# Fitting an antibody to the helical face of toxin Y4kP

How do we cover a protein surface where oily and charged side chains sit a single helical turn apart? That is the problem posed by this site on the bacterial toxin Y4kP. Its leucines invite burial, but covering them also takes water away from the polar groups next door, which then need new partners.

Here is the target: MKLRWTKRALAEIDAIFAYVSTDSPTAAERLALLIETKVQSLLDHPNLGRPGRVDGTREFVVTGTPYILPYRVRNGRVEILAVLHASQQWPDQL

And here is our starting antibody Fv: VH: EVQLVESGGGLVQPGKSLKLSCEASGFDLEDYAMHWVRQAPGRGLESVAYISSNGRFIKYADAVKGRFTVSRDNAKNLLFLQMNILKSEDTAMYYCARFDGALKYWGQGTMVTVSS VL: DIQMTQSPSSLPASLGDRVTINCQASQDLIDELNWYQQKPGKAPKLLIYYTNKLDDGVPSRFSGSGSGRDSSFTISSLESEDIGSYYCQQGFPHPFTFGPGTKLEIK

The predicted pose of the binder on its target:
Amino acid sequence: MKLRWTKRALAEIDAIFAYVSTDSPTAAERLALLIETKVQSLLDHPNLGRPGRVDGTREFVVTGTPYILPYRVRNGRVEILAVLHASQQWPDQL
Amino acid sequence: EVQLVESGGGLVQPGKSLKLSCEASGFDLEDYAMHWVRQAPGRGLESVAYISSNGRFIKYADAVKGRFTVSRDNAKNLLFLQMNILKSEDTAMYYCARFDGALKYWGQGTMVTVSS
Amino acid sequence: DIQMTQSPSSLPASLGDRVTINCQASQDLIDELNWYQQKPGKAPKLLIYYTNKLDDGVPSRFSGSGSGRDSSFTISSLESEDIGSYYCQQGFPHPFTFGPGTKLEIK
Repeated sequence: MKLRWTKRALAEIDAIFAYVSTDSPTAAERLALLIETKVQSLLDHPNLGRPGRVDGTREFVVTGTPYILPYRVRNGRVEILAVLHASQQWPDQL
Repeated sequence: EVQLVESGGGLVQPGKSLKLSCEASGFDLEDYAMHWVRQAPGRGLESVAYISSNGRFIKYADAVKGRFTVSRDNAKNLLFLQMNILKSEDTAMYYCARFDGALKYWGQGTMVTVSS
Repeated sequence: DIQMTQSPSSLPASLGDRVTINCQASQDLIDELNWYQQKPGKAPKLLIYYTNKLDDGVPSRFSGSGSGRDSSFTISSLESEDIGSYYCQQGFPHPFTFGPGTKLEIK
């Protein structure tokens, strides 16, 4: 199974890392490592997330954080579509 | 099929160095974080090192920090463990393992014996 | 680092018994707790991930549960091929921490 991050997902994780790093570089590193760790689980267990609100997607809750990873599985790839905060309004499309 | 093969173990004297290799086949190493785990004879499992898929994040167990270095060559599907200033407590079977949310795929291990 | 304990350290049991192994962490875990079986002379085998999820091909007689610091692993009806050592393992933060292991033996 191959991993792909969309341009949107990369921009969102970079923004989160920059925001958290302002207060604590250590907390930013821990968060980035936790997100990467959770994404690795999807490579062997692509159905681990719940069915997504957008058709054809799934949602992986990053336990211990307020973040959710909408993703899809196609053509032997796990595609991370976004990195969203649970308090955000859900986007119309991913 | 997924396979991991460790090599480079052997008998060494305390204070010396040894470099272990792990060759991955049946998958692209670049997609996966990797671990080194060791087991002293008759003892339990002990984590040694973690390296993320692109090498950006590296973590070590306290017992080996400052002495061991994990690295990877994704183009060659190779993982390495450089072990410096070896101690008798480092005597163990050394496994490499692929991370898939857990340690699902393991090699058969390579034995390292540190003895005078 | 997170400290992991397991009980019992040695567990003699009879075929068909319900077997439970307990695992405790020094602090609350996220949901990252895994269980491994190890046969003598072999590499460990993953059985349970994320506390209670069976890995592919693992028989349904194996199960896991837990929350916070406390987790358990159960074999509903012991079979002869279940002999070996069992390890719990916290899966975050890195590096992972294993419990000391439980040796399961047929009496």

Every structure and outcome we discuss is a computed prediction, with nothing measured. A script picks the edits, and each candidate is built on the running best and compared with it. Numbering is sequential along each chain. Antibody residues are marked heavy or light, and the others belong to the target.

## The central helix and the loop beyond it

Our first candidate combines heavy G101Y and light I30V. Heavy Gly101 just brushes Gln40 and Ser41, while light Ile30 rests against Leu34 and Thr63. Predicted binding is greatly reduced, so we keep the starting design. No reliable pose emerges. A tyrosine may be too bulky for the glycine's place, but we cannot separate the two edits.

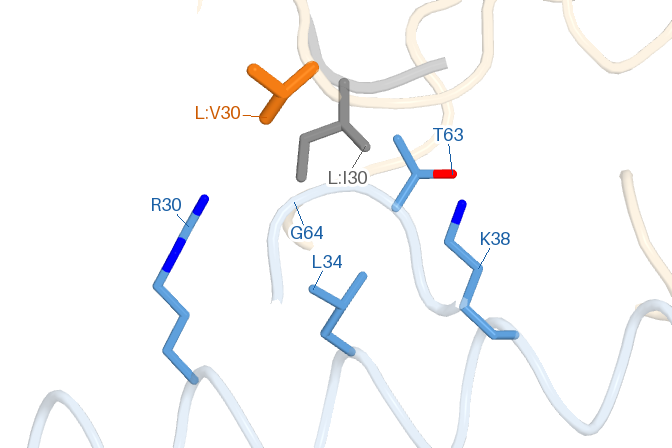
Light I30V is laid onto the earlier pose, with the old side chain gray, the new one orange, and target Arg30, Leu34, Lys38, Thr63 and Gly64 blue. Throughout, dashed lines are the polar contacts of just the one model drawn; a bond that most other predictions lack is treated as absent in the text.

Now take heavy G101L alone, at that same glycine beside Gln40 and Ser41. This candidate scores below the running best. The leucine reaches His45 and Leu48, but hydrogen bonds to Met1 and Gln40 and a salt bridge to Asp44 disappear as heavy Tyr32 shifts its contacts. Making room for a side chain here seems to disturb the neighbours.

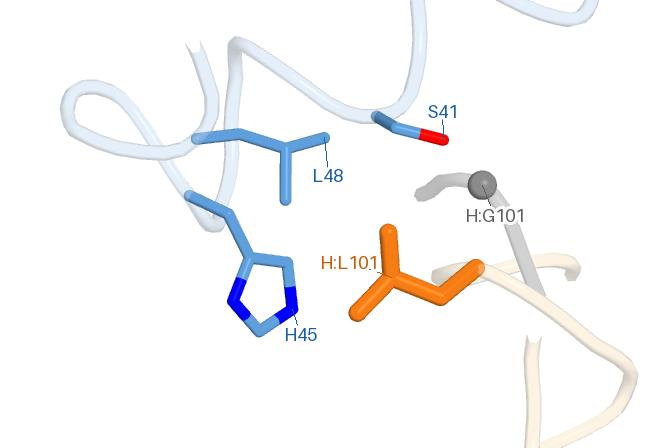
Heavy G101L appears with target Ser41, His45 and Leu48.

Light Y49N replaces a framework tyrosine that lies against His45. The result is a poorer predicted binder. Asparagine hardly reaches the histidine, and the heavy chain loses a salt bridge to Lys2 and a backbone hydrogen bond to Gln40. The broad ring probably offers support that a short amide cannot.

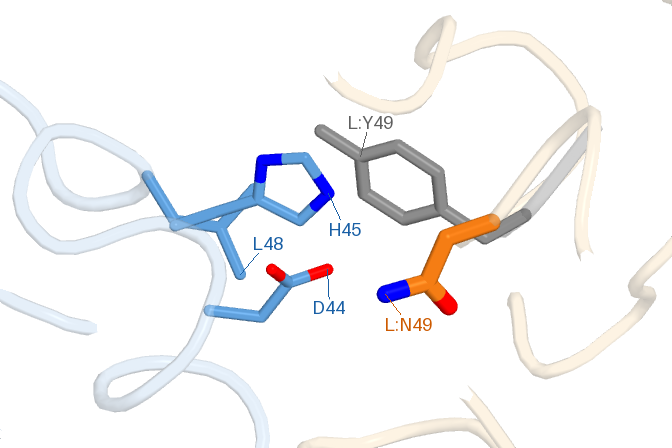
Light Y49N is shown beside target Asp44, His45 and Leu48.

Next come light Y50F and light G91I together. Light Tyr50 hydrogen-bonds to Ser41 and leans on both it and Leu48, while light Gly91 grazes Thr37. We expect a weaker binder from this pair. Phenylalanine keeps the packing without the hydrogen bond, isoleucine gains little at Thr37, and several heavy-chain polar contacts rearrange. Added bulk at the glycine might be responsible, though neither edit is tested alone.

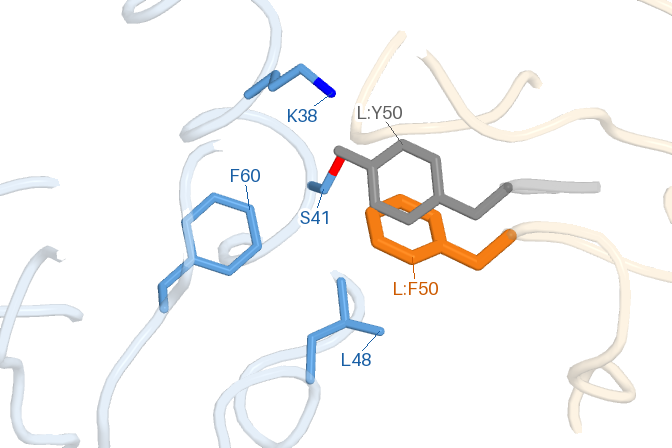
Light Y50F sits among target Lys38, Ser41, Leu48 and Phe60.

## The charged rim

Still on the starting design, we try heavy E30D with light K53L. Heavy Glu30 forms a salt bridge with Lys2, and light Lys53 lies along Leu48. Predicted binding is reduced. Both replacements only skim their former partners, and light Tyr50 stops packing against Ser41. Reach may be the issue, since each new side chain is chemically compatible with its partner but shorter.

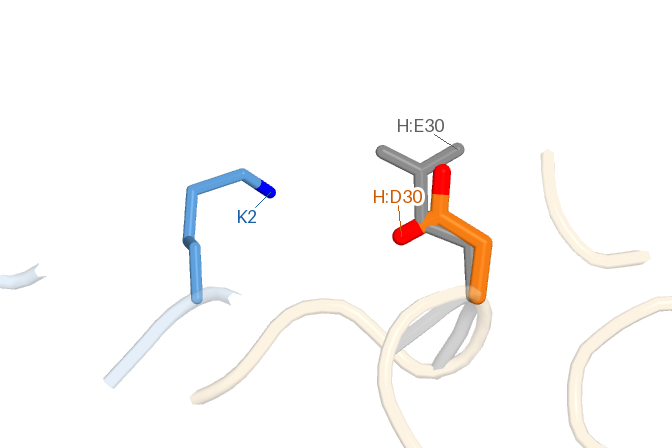
Heavy E30D is drawn with target Lys2.

Heavy D28S and heavy K59G change two residues that make salt bridges, to Lys2 and Glu29 respectively. The candidate scores far below the running best. It has no dependable pose, so we have no new contacts to read. Those charge pairs may help orient the antibody, although we cannot say which matters more.

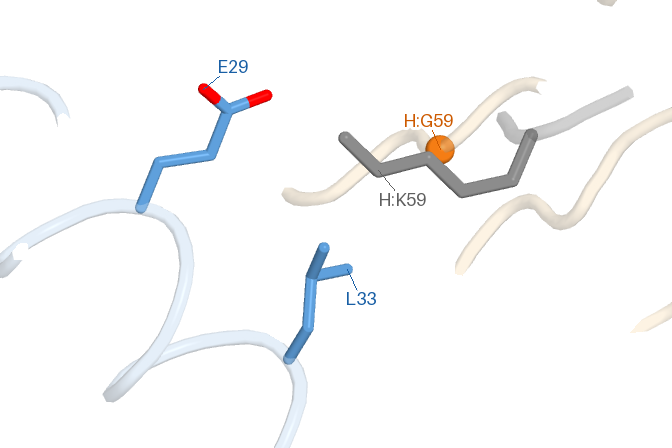
Heavy K59G appears near target Glu29 and Leu33.

## The polar stretch from Glu36 to Asp44

Consider heavy D100S, in the third heavy-chain binding loop. The original aspartate presses against Asp44, another acid. Predicted binding improves, and this candidate becomes the running best. Serine stays against Asp44 and now hydrogen-bonds to it. Heavy Arg98 takes over the Asp44 salt bridge from heavy Lys104, and light Asp55 no longer sits close to that acid. The likely explanation is relief of charge repulsion, with a small hydroxyl-bearing side chain fitting where the carboxylate was.

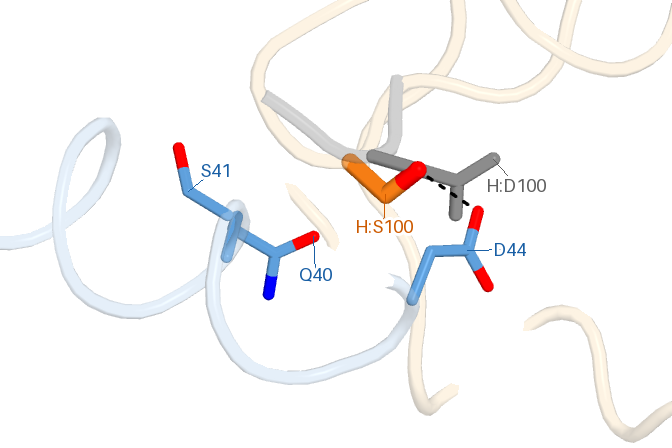
Heavy D100S is shown with target Gln40, Ser41 and Asp44.

With that serine carried forward, heavy Y32N replaces a ring that touches Leu43 and hydrogen-bonds to the backbone of Met1. Predicted binding is essentially unchanged, and we keep the tyrosine. Asparagine makes only glancing contact with Gln40 and Leu43, so the contacts do not explain why the loss costs so little.

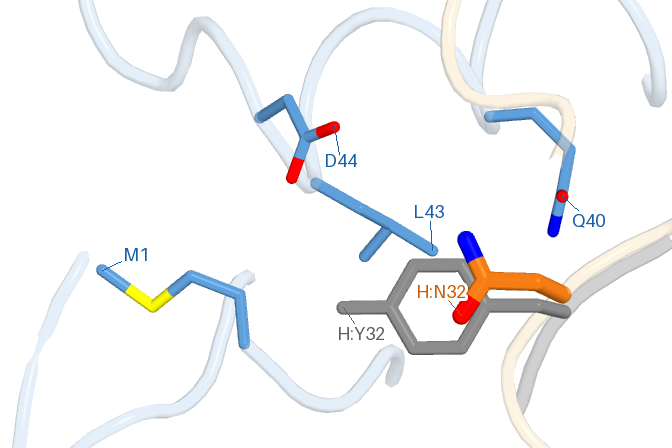
Heavy Y32N appears with target Met1, Gln40, Leu43 and Asp44.

Light H94Q changes a histidine that hydrogen-bonds to Thr37. This one scores about level with the running best and is not adopted. Glutamine preserves the bond and adds contact with Leu33, which suggests that either polar side chain can do the job.

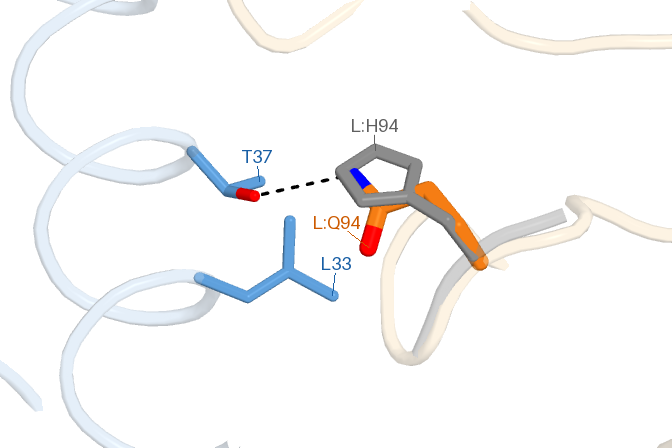
Light H94Q is drawn beside target Leu33 and Thr37.

What about heavy A33D? The alanine takes part in a backbone hydrogen bond with Gln40. This candidate is expected to be a stronger binder, and we carry it forward. Aspartate retains that bond and fits against Glu36 and Gln40. Elsewhere, light Ile30 gains contact with Gly64, while light Tyr50 loses Phe60. Notice that we have just put an acid beside an acid. Perhaps the added packing outweighs the repulsion, but charge alone would point the other way.

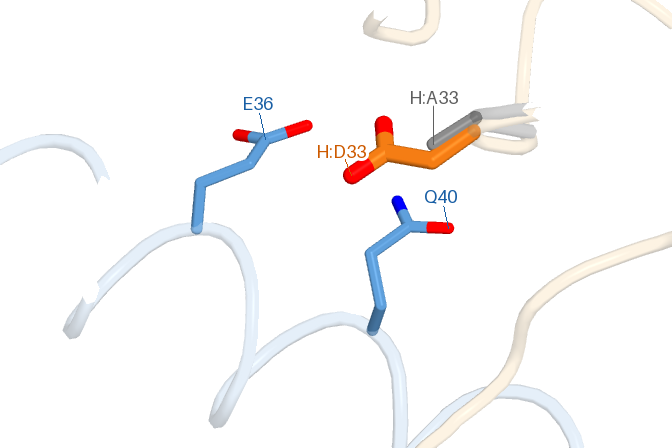
Heavy A33D sits beside target Glu36 and Gln40.

Now we pair heavy S53H with heavy F99G. Heavy Ser53 scarcely meets Glu36, whereas heavy Phe99 lies across Thr37 and Gln40. The pair scores above the running best and takes its place. Histidine hydrogen-bonds to Glu36, and glycine only brushes Asp44. Heavy Ser100 trades its hydrogen bond with Asp44 for one to the backbone of Thr37 and settles against Gln40. Heavy Phe57 gains packing with Glu36, while heavy Asp33 gives up that packing and its bond to Gln40. Removing the ring may let the loop sit closer to the helix, but the gain could come from either edit or both.

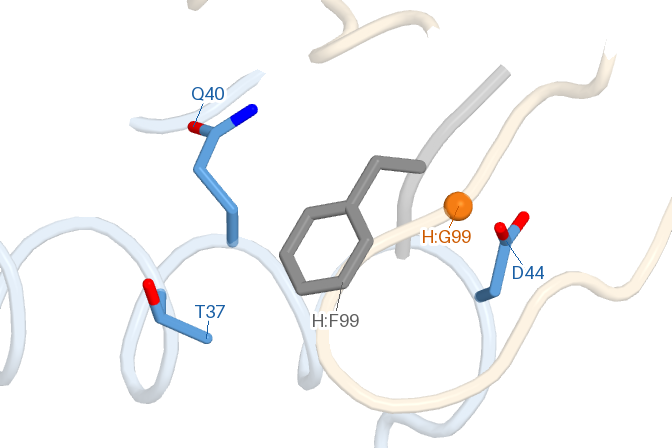
Heavy F99G is shown with target Thr37, Gln40 and Asp44.

## The patch around Arg30 and Leu34

On this running best, light P93R replaces a proline at the very edge of contact with Arg30. Predicted binding hardly moves, so the proline stays. Arginine finds no lasting partner. The light chain gains hydrogen bonds to Thr63 and Lys38 but loses packing with Leu33, Leu34 and Phe60, and these changes may cancel.

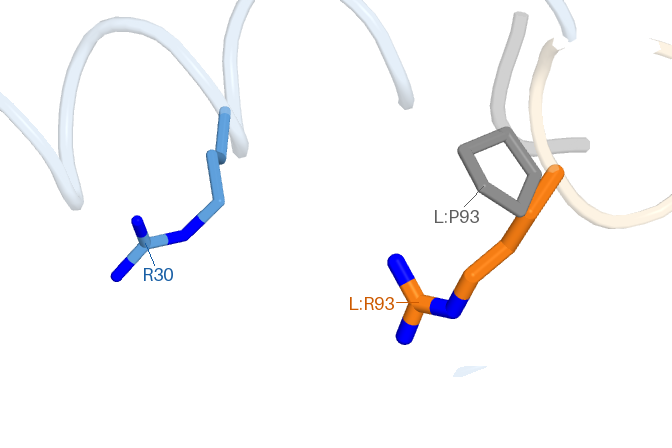
Light P93R appears with target Arg30.

Light Y50V and light F92E exchange two aromatic residues. By now light Tyr50 touches Leu48 and Phe60 and hydrogen-bonds to Thr63, while light Phe92 covers Arg30, Leu33, Leu34 and Thr37. We get a comparable predicted binder and adopt neither edit. Valine keeps only Leu48, and glutamate only Leu34. Heavy-chain contacts gained with Glu29, Glu36 and Gln40 may compensate.

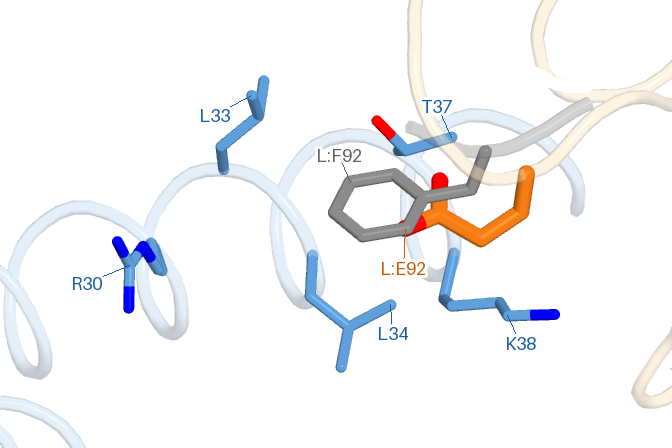
Light F92E is drawn among target Arg30, Leu33, Leu34, Thr37 and Lys38.

Light F92Y adds a hydroxyl to that same ring over Arg30, Leu33, Leu34 and Thr37. The candidate roughly ties with the running best, which we retain. Tyrosine keeps all those partners except Arg30, and heavy Phe57 picks up Glu29. The hydroxyl makes no hydrogen bond to the target, so it probably adds little.

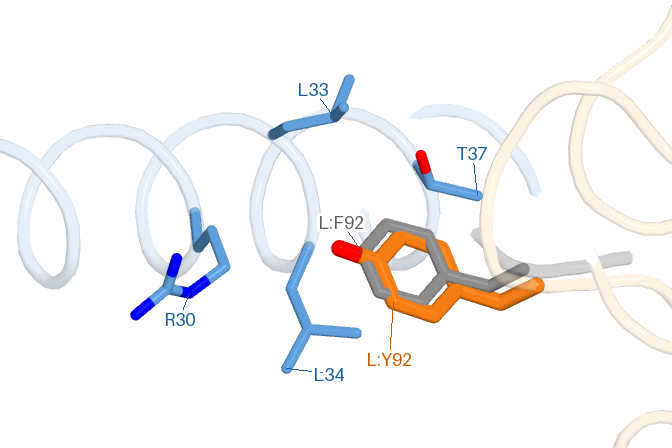
Light F92Y is shown against target Arg30, Leu33, Leu34 and Thr37.

## His45 and the middle of the helix

Light Y49S brings us back to the framework tyrosine, which now rests on both His45 and Leu48. This is a much poorer predicted binder, and we set it aside. Serine makes only faint contact with His45. Light Asp55 loses its hydrogen bond to that histidine, and light Tyr50 loses Phe60, although contacts form with Glu36, Lys38 and Gln40. As with asparagine, a small polar group seems unable to stand in for the ring.

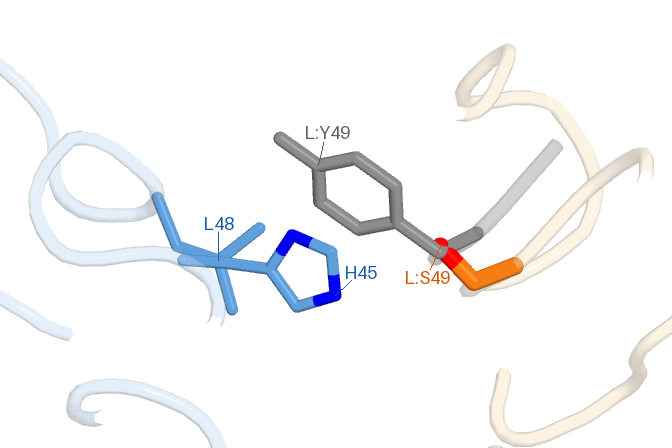
Light Y49S appears beside target His45 and Leu48.

Heavy S100V changes the serine that hydrogen-bonds to the Thr37 backbone and nestles against Gln40 and Ser41. Predicted binding is sharply reduced, so serine stays. Valine touches all three residues but has no hydroxyl to make the bond. Heavy His53 gains a hydrogen bond to Gln40, while heavy Lys104 loses contact with Asp44 and light Asp55 loses its bond to His45. Taken with the original aspartate, this suggests a position suited to something small, polar and uncharged.

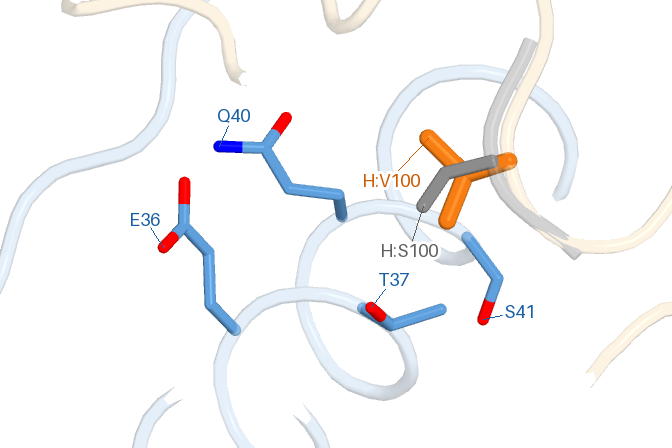
Heavy S100V is drawn with target Glu36, Thr37, Gln40 and Ser41.

## The whole interface

The best design overall carries heavy A33D, S53H, F99G and D100S, with the light chain unchanged. It is expected to be a far stronger binder than the start, and its interface is predicted with confidence.

Here is its sequence: VH: EVQLVESGGGLVQPGKSLKLSCEASGFDLEDYDMHWVRQAPGRGLESVAYISHNGRFIKYADAVKGRFTVSRDNAKNLLFLQMNILKSEDTAMYYCARGSGALKYWGQGTMVTVSS VL: DIQMTQSPSSLPASLGDRVTINCQASQDLIDELNWYQQKPGKAPKLLIYYTNKLDDGVPSRFSGSGSGRDSSFTISSLESEDIGSYYCQQGFPHPFTFGPGTKLEIK

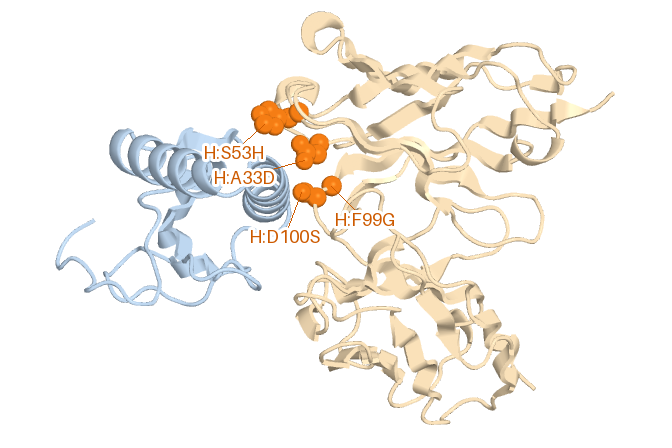
The final complex shows the target in pale blue, the antibody in pale orange, and the side chains that differ from the start as orange spheres.

So what does this target want? At the centre, the predictions favor a small, neutral hydrogen-bonding residue at heavy 100, with heavy Arg98 nearby to pair with Asp44. They favor aspartate over alanine at heavy 33, and histidine at heavy 53 together with glycine at heavy 99. Over His45 and Leu48, they favor keeping the aromatic ring at light 49.

There is more freedom at heavy 32 and light 92 to 94, where the replacements tried make little difference. The predictions argue against an acid or a branched hydrophobe at heavy 100, bulk at heavy 101, and small polar residues at light 49. They also discourage trimming the charged side chains at the rim, including the acids facing Lys2, though that evidence comes only from paired edits.